User: The target is a haloacid dehalogenase/epoxide hydrolase from Trichococcus. How does this 81-residue minibinder sit on it?

Target: MVTTFIFDVDDTLYDQLEPFNRAFKKHFLRFKDEVDIENLYKLSRKYSDEAFESTGYEIKKLRKMHIYRISKAFEELGIRITEEEALSFQLDYETFQNEIKLIDEFPQIFELLLQRGAKLGIITNGADANQMRKIKQLGLGKWIAPENMLVSEIAGVSKPNKEIFEALEEKMGFSKHDVYYIGDNFNNDIVGAAAAGWKTIWVNFRKHAARDPKITATYVVEQPMDLLKLLDHLTKINL

Starting design: MKKRFYFDAYLYNEDGDLVEKIPLYSDIEDDLTDEDFDEVVDEVLEAVEDIENIDWDKAKLVVKAWDLSGSDDERERTIKR

Folding the sequences together gives this model.
Amino acid sequence: MVTTFIFDVDDTLYDQLEPFNRAFKKHFLRFKDEVDIENLYKLSRKYSDEAFESTGYEIKKLRKMHIYRISKAFEELGIRITEEEALSFQLDYETFQNEIKLIDEFPQIFELLLQRGAKLGIITNGADANQMRKIKQLGLGKWIAPENMLVSEIAGVSKPNKEIFEALEEKMGFSKHDVYYIGDNFNNDIVGAAAAGWKTIWVNFRKHAARDPKITATYVVEQPMDLLKLLDHLTKINL
Amino acid sequence: MKKRFYFDAYLYNEDGDLVEKIPLYSDIEDDLTDEDFDEVVDEVLEAVEDIENIDWDKAKLVVKAWDLSGSDDERERTIKR
């Protein structure tokens, strides 16, 4: 039996807070002592997640959502910004996303898994063009075949809905008993994959305090090196 | 047989500043033709038509096309209004 490992992209394979913080420093440095940047980022992600599917992936609606999410995140913190500031922030955020790099351990992780005969794949939420540009920038095609990648826009359904996991399972032809989903977002990744009957690895690299999760991940790791050690252990036994 | 092409659209104002970037895709029969490119450009222009404080007589739109074939050659079209 071949073990399959399916990865999230954003905040799993690279640190999306880094380009967000670069854009913050350029546009909102005046708020550095009033705003916890990690909290602002989480709020922006929350509003994006709430509104994203309602855009229907239409260019105009996506643009408005991108302006909305950062403005709303600031508003929740008692700070008002202009639409011009939100747009300028978004453009630089997108520009810095073109400079993202894999977390240092992932090339070794992918090589290890492939040497052990594993199959690799991706499930990611977002617009196809956005997510595929990130995938190209990170160079993931070196290890993961494009046919093993599934973006929610193309799937017509997003995480945490079990249907997106089941769609990739059917496409790649693996068993739910022989797969791990690896992701950072507890609800989208862990709850979603568990609902499809998959084993899960929660990557908590930012070391957020665990607070009353409704479902327990199969494994939890807090550092990229611990993920490497775990995956070495899991695949060494299966030889 | 349809092939997926990806596009990055860059809108520059009269001063040469980037004021909008739009990623999109299109599924195209065989290869990317000039007509296919024109349709993408039209979609981008509609998407940005309500951006304020742009001198549309001097603005420049650059659209770059790419795919997953592994080629580094990006095809490009530049449009001035």

Reply: All structures and outcomes here are computed, so better or worse reflects a prediction and never a measured affinity. The binder's first strand presents R4, Y6 and D8 to the target helix spanning D128 to R133. Its second strand, including E20 to Y25, runs past target R63, N98 and I59, and its helix also meets I59. Binder W66 and L68 rest against target M132.

User: What does A47->R do?

Reply: Predicted affinity falls sharply. A47, in the binder's helix, lies against target I59, and with arginine no reliable binding arrangement emerges. A positive charge probably sits badly beside that hydrocarbon side chain and target K60.

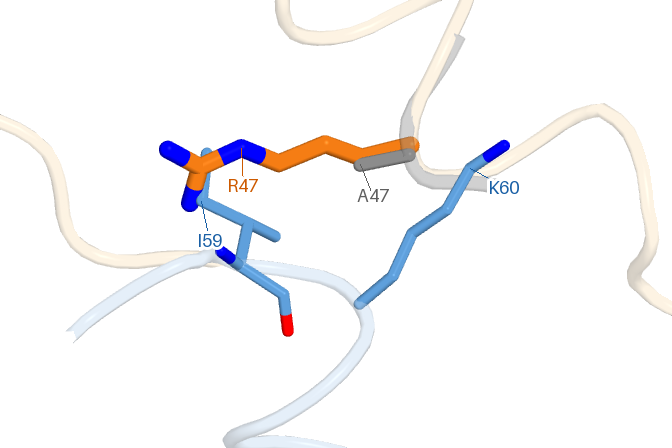
A47->R overlaid on the earlier pose near target I59 and K60, with the old side chain gray, the new one orange and target residues blue. Throughout, dashed lines are the polar contacts of just the one model drawn; the text counts only contacts that most of the models share.

User: And I22->D?

Reply: This is a large predicted loss. I22, on the second strand, also leans on target I59, and the aspartate design finds no convincing placement. Replacing a hydrophobic contact with a carboxylate, which prefers water, is the likely cost.

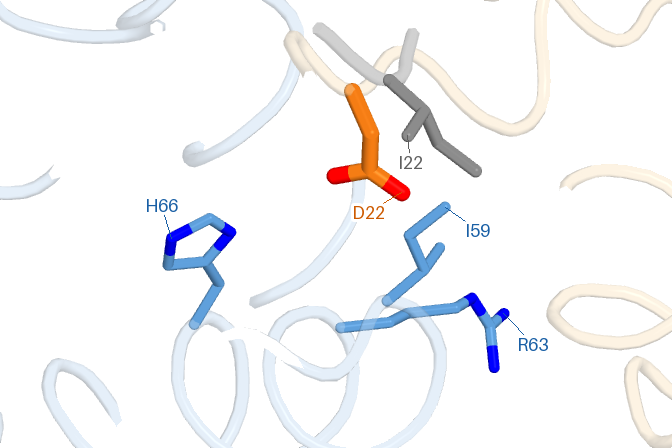
I22->D with target I59, R63 and H66.

User: What about L24->E?

Reply: The modelled interaction gets much weaker. L24 contacts target I59 from the same strand, and glutamate leaves the docking uncertain. This patch appears to tolerate charge poorly.

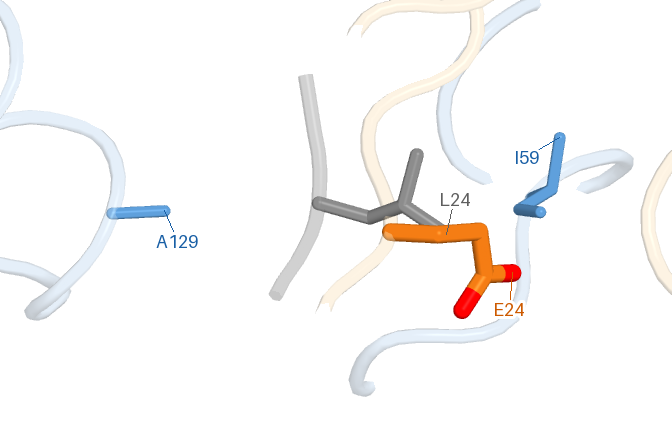
L24->E with target I59 and A129.

User: How does E43->V fare?

Reply: The prediction is essentially unchanged. E43 touches target I59 from the helix, whereas valine makes no consistent contact. The binder's A47 also stops packing against target I59, and its E20 against R63, so the explanation may be that these contacts contribute little. The starting design remains the current lead.

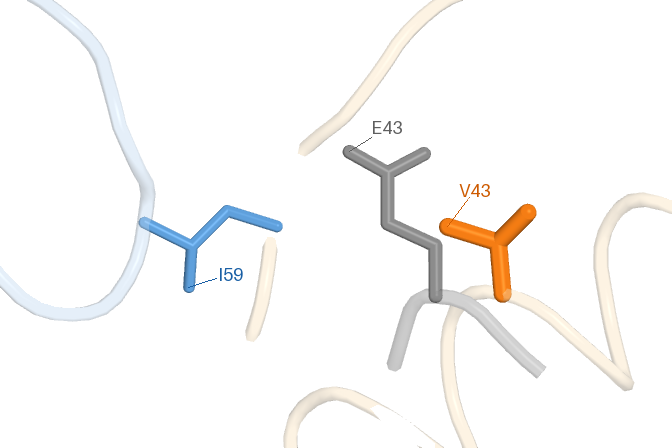
E43->V with target I59.

User: What happens with D8->E?

Reply: It comes out far behind in the prediction. D8, on the first strand, forms a salt bridge with target R133, but with glutamate the complex cannot be placed confidently. Since the charge is the same, the extra methylene presumably spoils the fit.

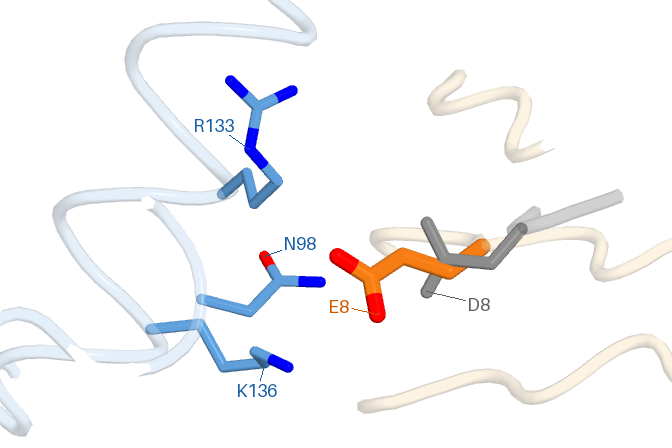
D8->E with target N98, R133 and K136.

User: And K21->R?

Reply: Predicted affinity rises, and this design becomes the current lead. On the second strand, K21 makes a backbone hydrogen bond to target R63 and a hydrogen bond to N98. Arginine keeps the former and trades the latter for a hydrogen bond to target N130, plus packing and a salt bridge with E94. Its longer reach and broad guanidinium group probably let it span these partners.

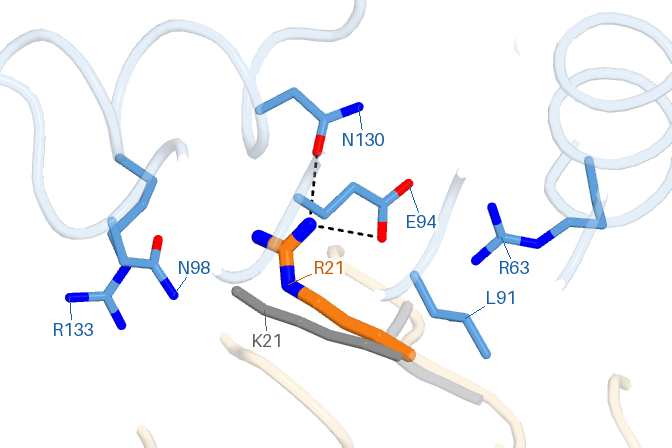
K21->R with target R63, E94, N98 and N130.

User: What does P23->K do on that background?

Reply: The modelled interaction holds level, and the substitution is not kept. Lysine lies against target A129 and N130 as proline does, suggesting a tolerant strand position. Meanwhile, binder R21 exchanges its salt bridge for hydrogen bonds to target N98 and the backbone of E94.

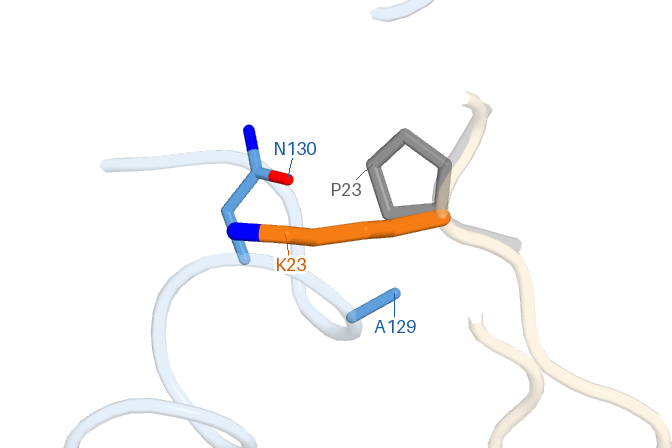
P23->K with target A129 and N130.

User: What about W66->P?

Reply: It is expected to hurt badly. From the third strand, W66 covers target M132, R133 and K136, and proline yields no dependable complex. It removes a broad ring and a backbone hydrogen-bond donor, so both packing and the strand itself may suffer.

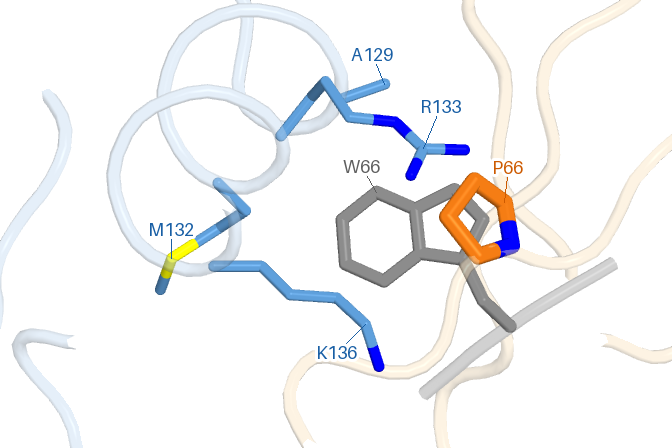
W66->P overlaid on the earlier pose near target M132, R133 and K136.

User: And L68->Q?

Reply: That brings a predicted loss. In the current lead, the loop residue L68 touches target M132 and P146. Glutamine retains only M132, and binder D67 loses a backbone hydrogen bond to target K136. A polar amide seems less suited to this nonpolar surface.

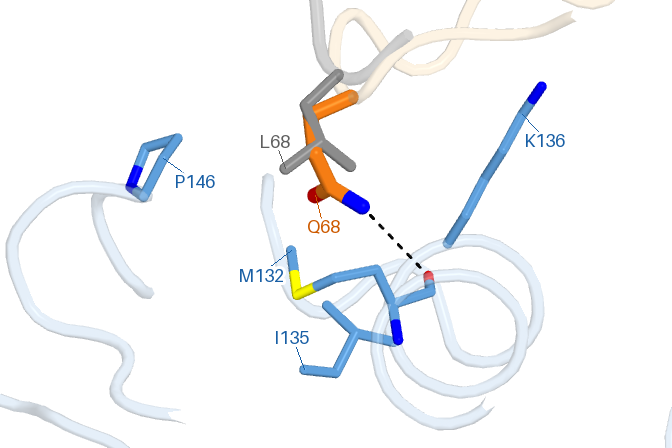
L68->Q with target M132, K136 and P146.

User: How does E20->K do?

Reply: Predicted affinity drops steeply. The strand's salt bridge to target R63 disappears, and lysine only grazes L91. Binder Y10 gains a hydrogen bond to target N98, but binder I22 leaves target I59 and binder D50 loses its salt bridge to target K60. Repulsion from R63 may be displacing this side of the interface.

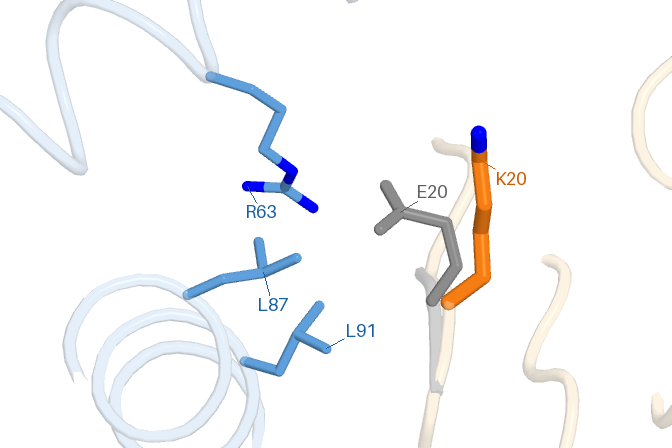
E20->K with target R63, L87 and L91.

User: What about L68->F?

Reply: The modelled interaction gets stronger, and the current lead now carries K21->R/L68->F. Phenylalanine keeps leucine's contacts with target M132 and P146 and extends to I135, K136, G141 and M149. The larger ring appears to fill a mostly hydrophobic hollow that leucine only partly occupies.

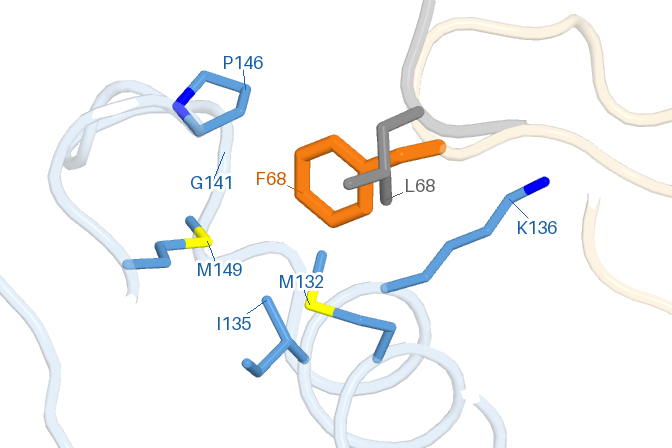
L68->F with target M132, I135, K136, G141, P146 and M149.

User: And R21->M?

Reply: This design comes out behind in the prediction. Methionine still rests on target E94, but the salt bridge and the hydrogen bonds to R63 and N130 are gone. Binder E74 also loses its salt bridge to target R133. New packing by binder P23 and E43 does not compensate, suggesting that arginine's charged tip matters.

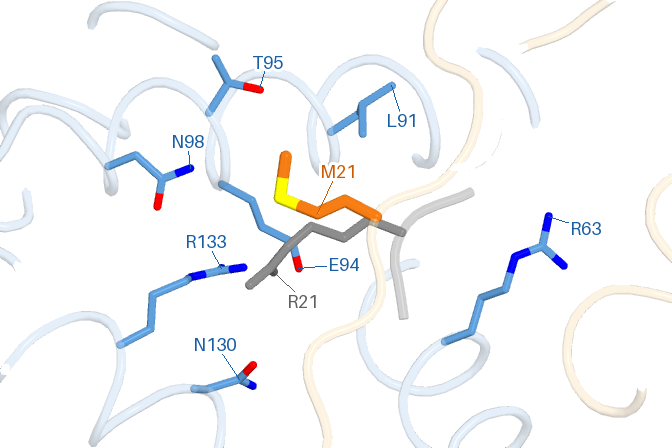
R21->M with target R63, E94 and N130.

User: What does Y25->I do?

Reply: A large predicted loss follows. Y25, on the second strand, lies against target D128 and I154, while isoleucine touches D128 and A129 but misses I154. Binder P23 also parts from target N130, and binder A47 from target I59. The ring's reach probably helps seat the binder.

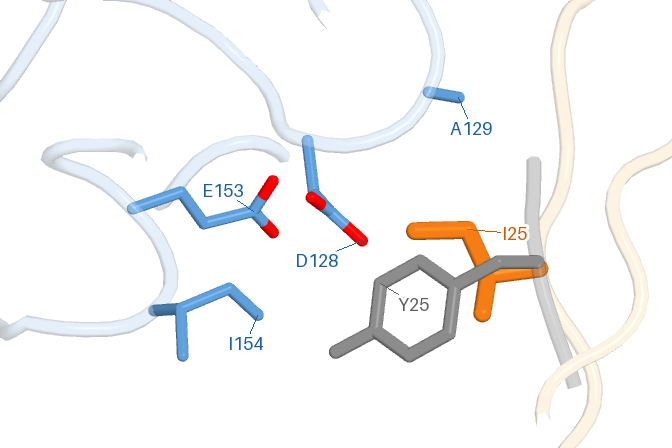
Y25->I with target D128, A129 and I154.

User: And Y6->V?

Reply: The modelled interaction weakens greatly. Y6, on the first strand, hydrogen-bonds to target D128 and packs against D128, A129 and M132. The valine design has no trustworthy placement. Both ring and hydroxyl are removed, so their contributions cannot be separated.

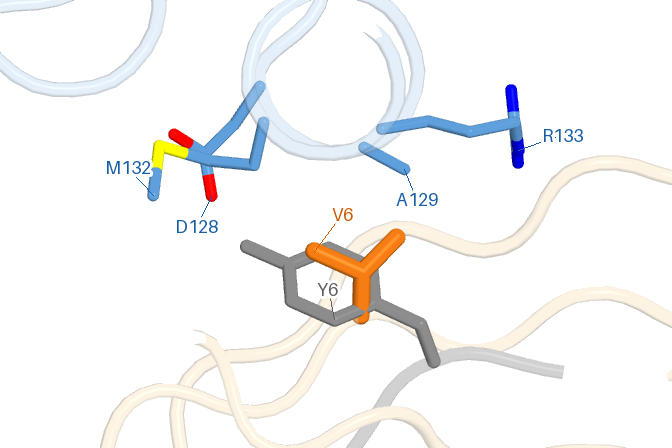
Y6->V with target D128, A129 and M132.

User: How about V19->Q?

Reply: Predicted affinity stays about the same, so the current lead stands. Either side chain merely brushes target L87 and L91, as expected for a peripheral strand position. Elsewhere, binder P23 picks up packing on target A129 while binder R21 loses packing on target E94.

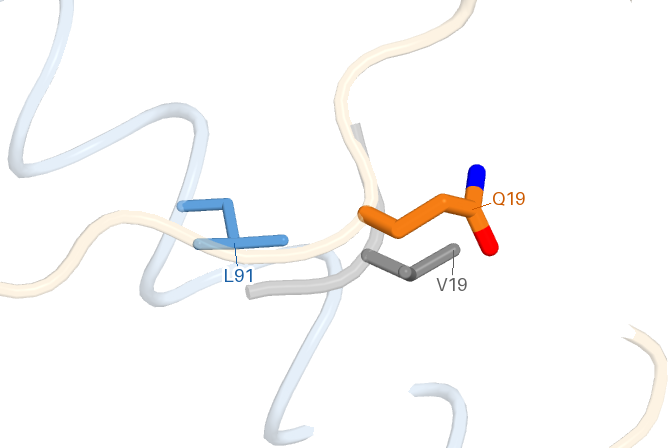
V19->Q with target L91.

User: What happens with R4->N?

Reply: It is expected to hurt. R4 reaches from the first strand to form a salt bridge with target D128, which the short, neutral asparagine hardly touches. Binder R21 also loses packing on target E94. The missing charge pair is the likeliest cause.

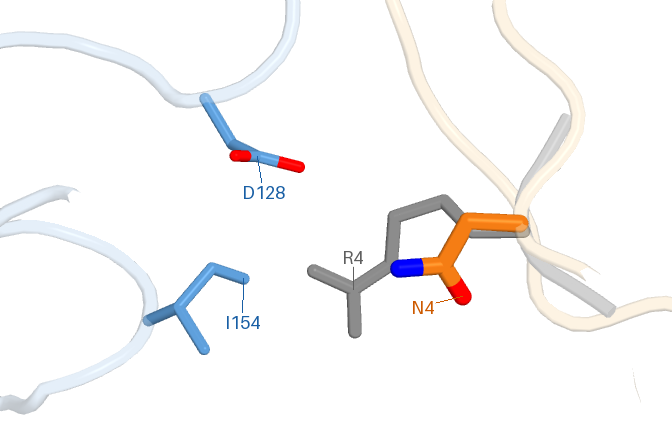
R4->N with target D128 and I154.

User: And A47->L?

Reply: This is a predicted gain, and it joins the current lead. Leucine contacts target I59 as alanine does, while binder E20, R21 and P23 lose some packing, so the contacts alone do not explain it. Leucine may cover I59 more fully, which would suggest that arginine's problem here is charge more than bulk.

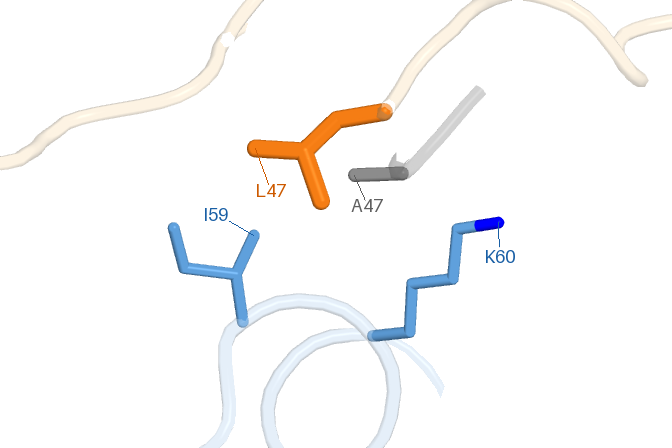
A47->L with target I59 and K60.

User: What about F68->D?

Reply: Predicted affinity falls a long way. The ring's packing around target M132, I135, P146 and M149 is removed, and no credible complex is found. A small, charged side chain appears ill suited to this hollow, in keeping with phenylalanine beating leucine and leucine beating glutamine.

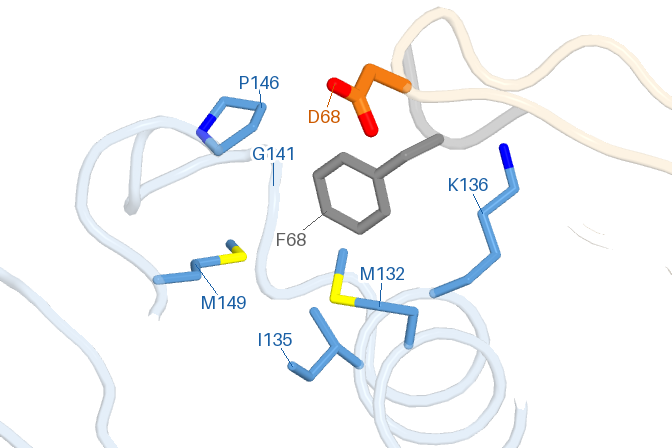
F68->D overlaid on the earlier pose near target M132, I135, P146 and M149.

User: Which design is best overall, and what does this target want?

Reply: The best is K21->R/A47->L/L68->F, which comes out far ahead of the start in the prediction and has a confidently modelled interface.

Final design: MKKRFYFDAYLYNEDGDLVERIPLYSDIEDDLTDEDFDEVVDEVLELVEDIENIDWDKAKLVVKAWDFSGSDDERERTIKR

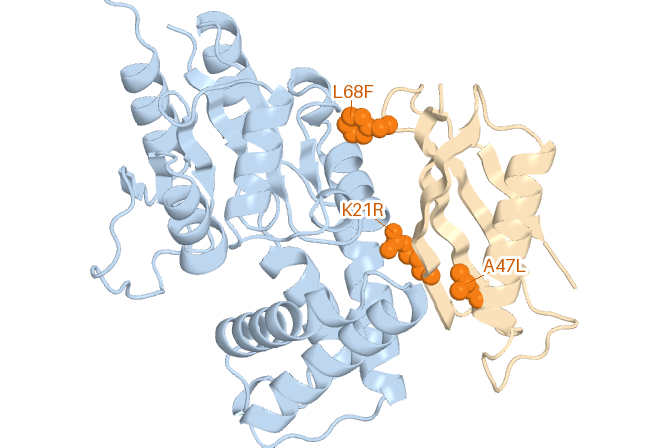
The whole final complex, with the target pale blue, the binder pale orange and side chains that differ from the start as orange spheres.

The predictions favor hydrophobic cover for two target patches. Around I59, they prefer binder I22, L24 and L47, although L24 shows no steady contact in the final model. Around M132, they prefer the aromatic binder residues Y6, W66 and F68, with Y25 reaching toward target I154.

They also favor matched charges: binder R4 with target D128, D8 with R133, E20 with R63, and R21 with E94. Binder D50 and E74 pair with target K60 and R133 but are not tested directly. Binder positions 19, 23 and 43 accept the substitutions tried with little change.

The changes expected to hurt are putting charge at binder positions 22, 24, 47 or 68, replacing the interface aromatics with small residues, lengthening D8, reversing the charge of E20, and neutralizing R4 or R21.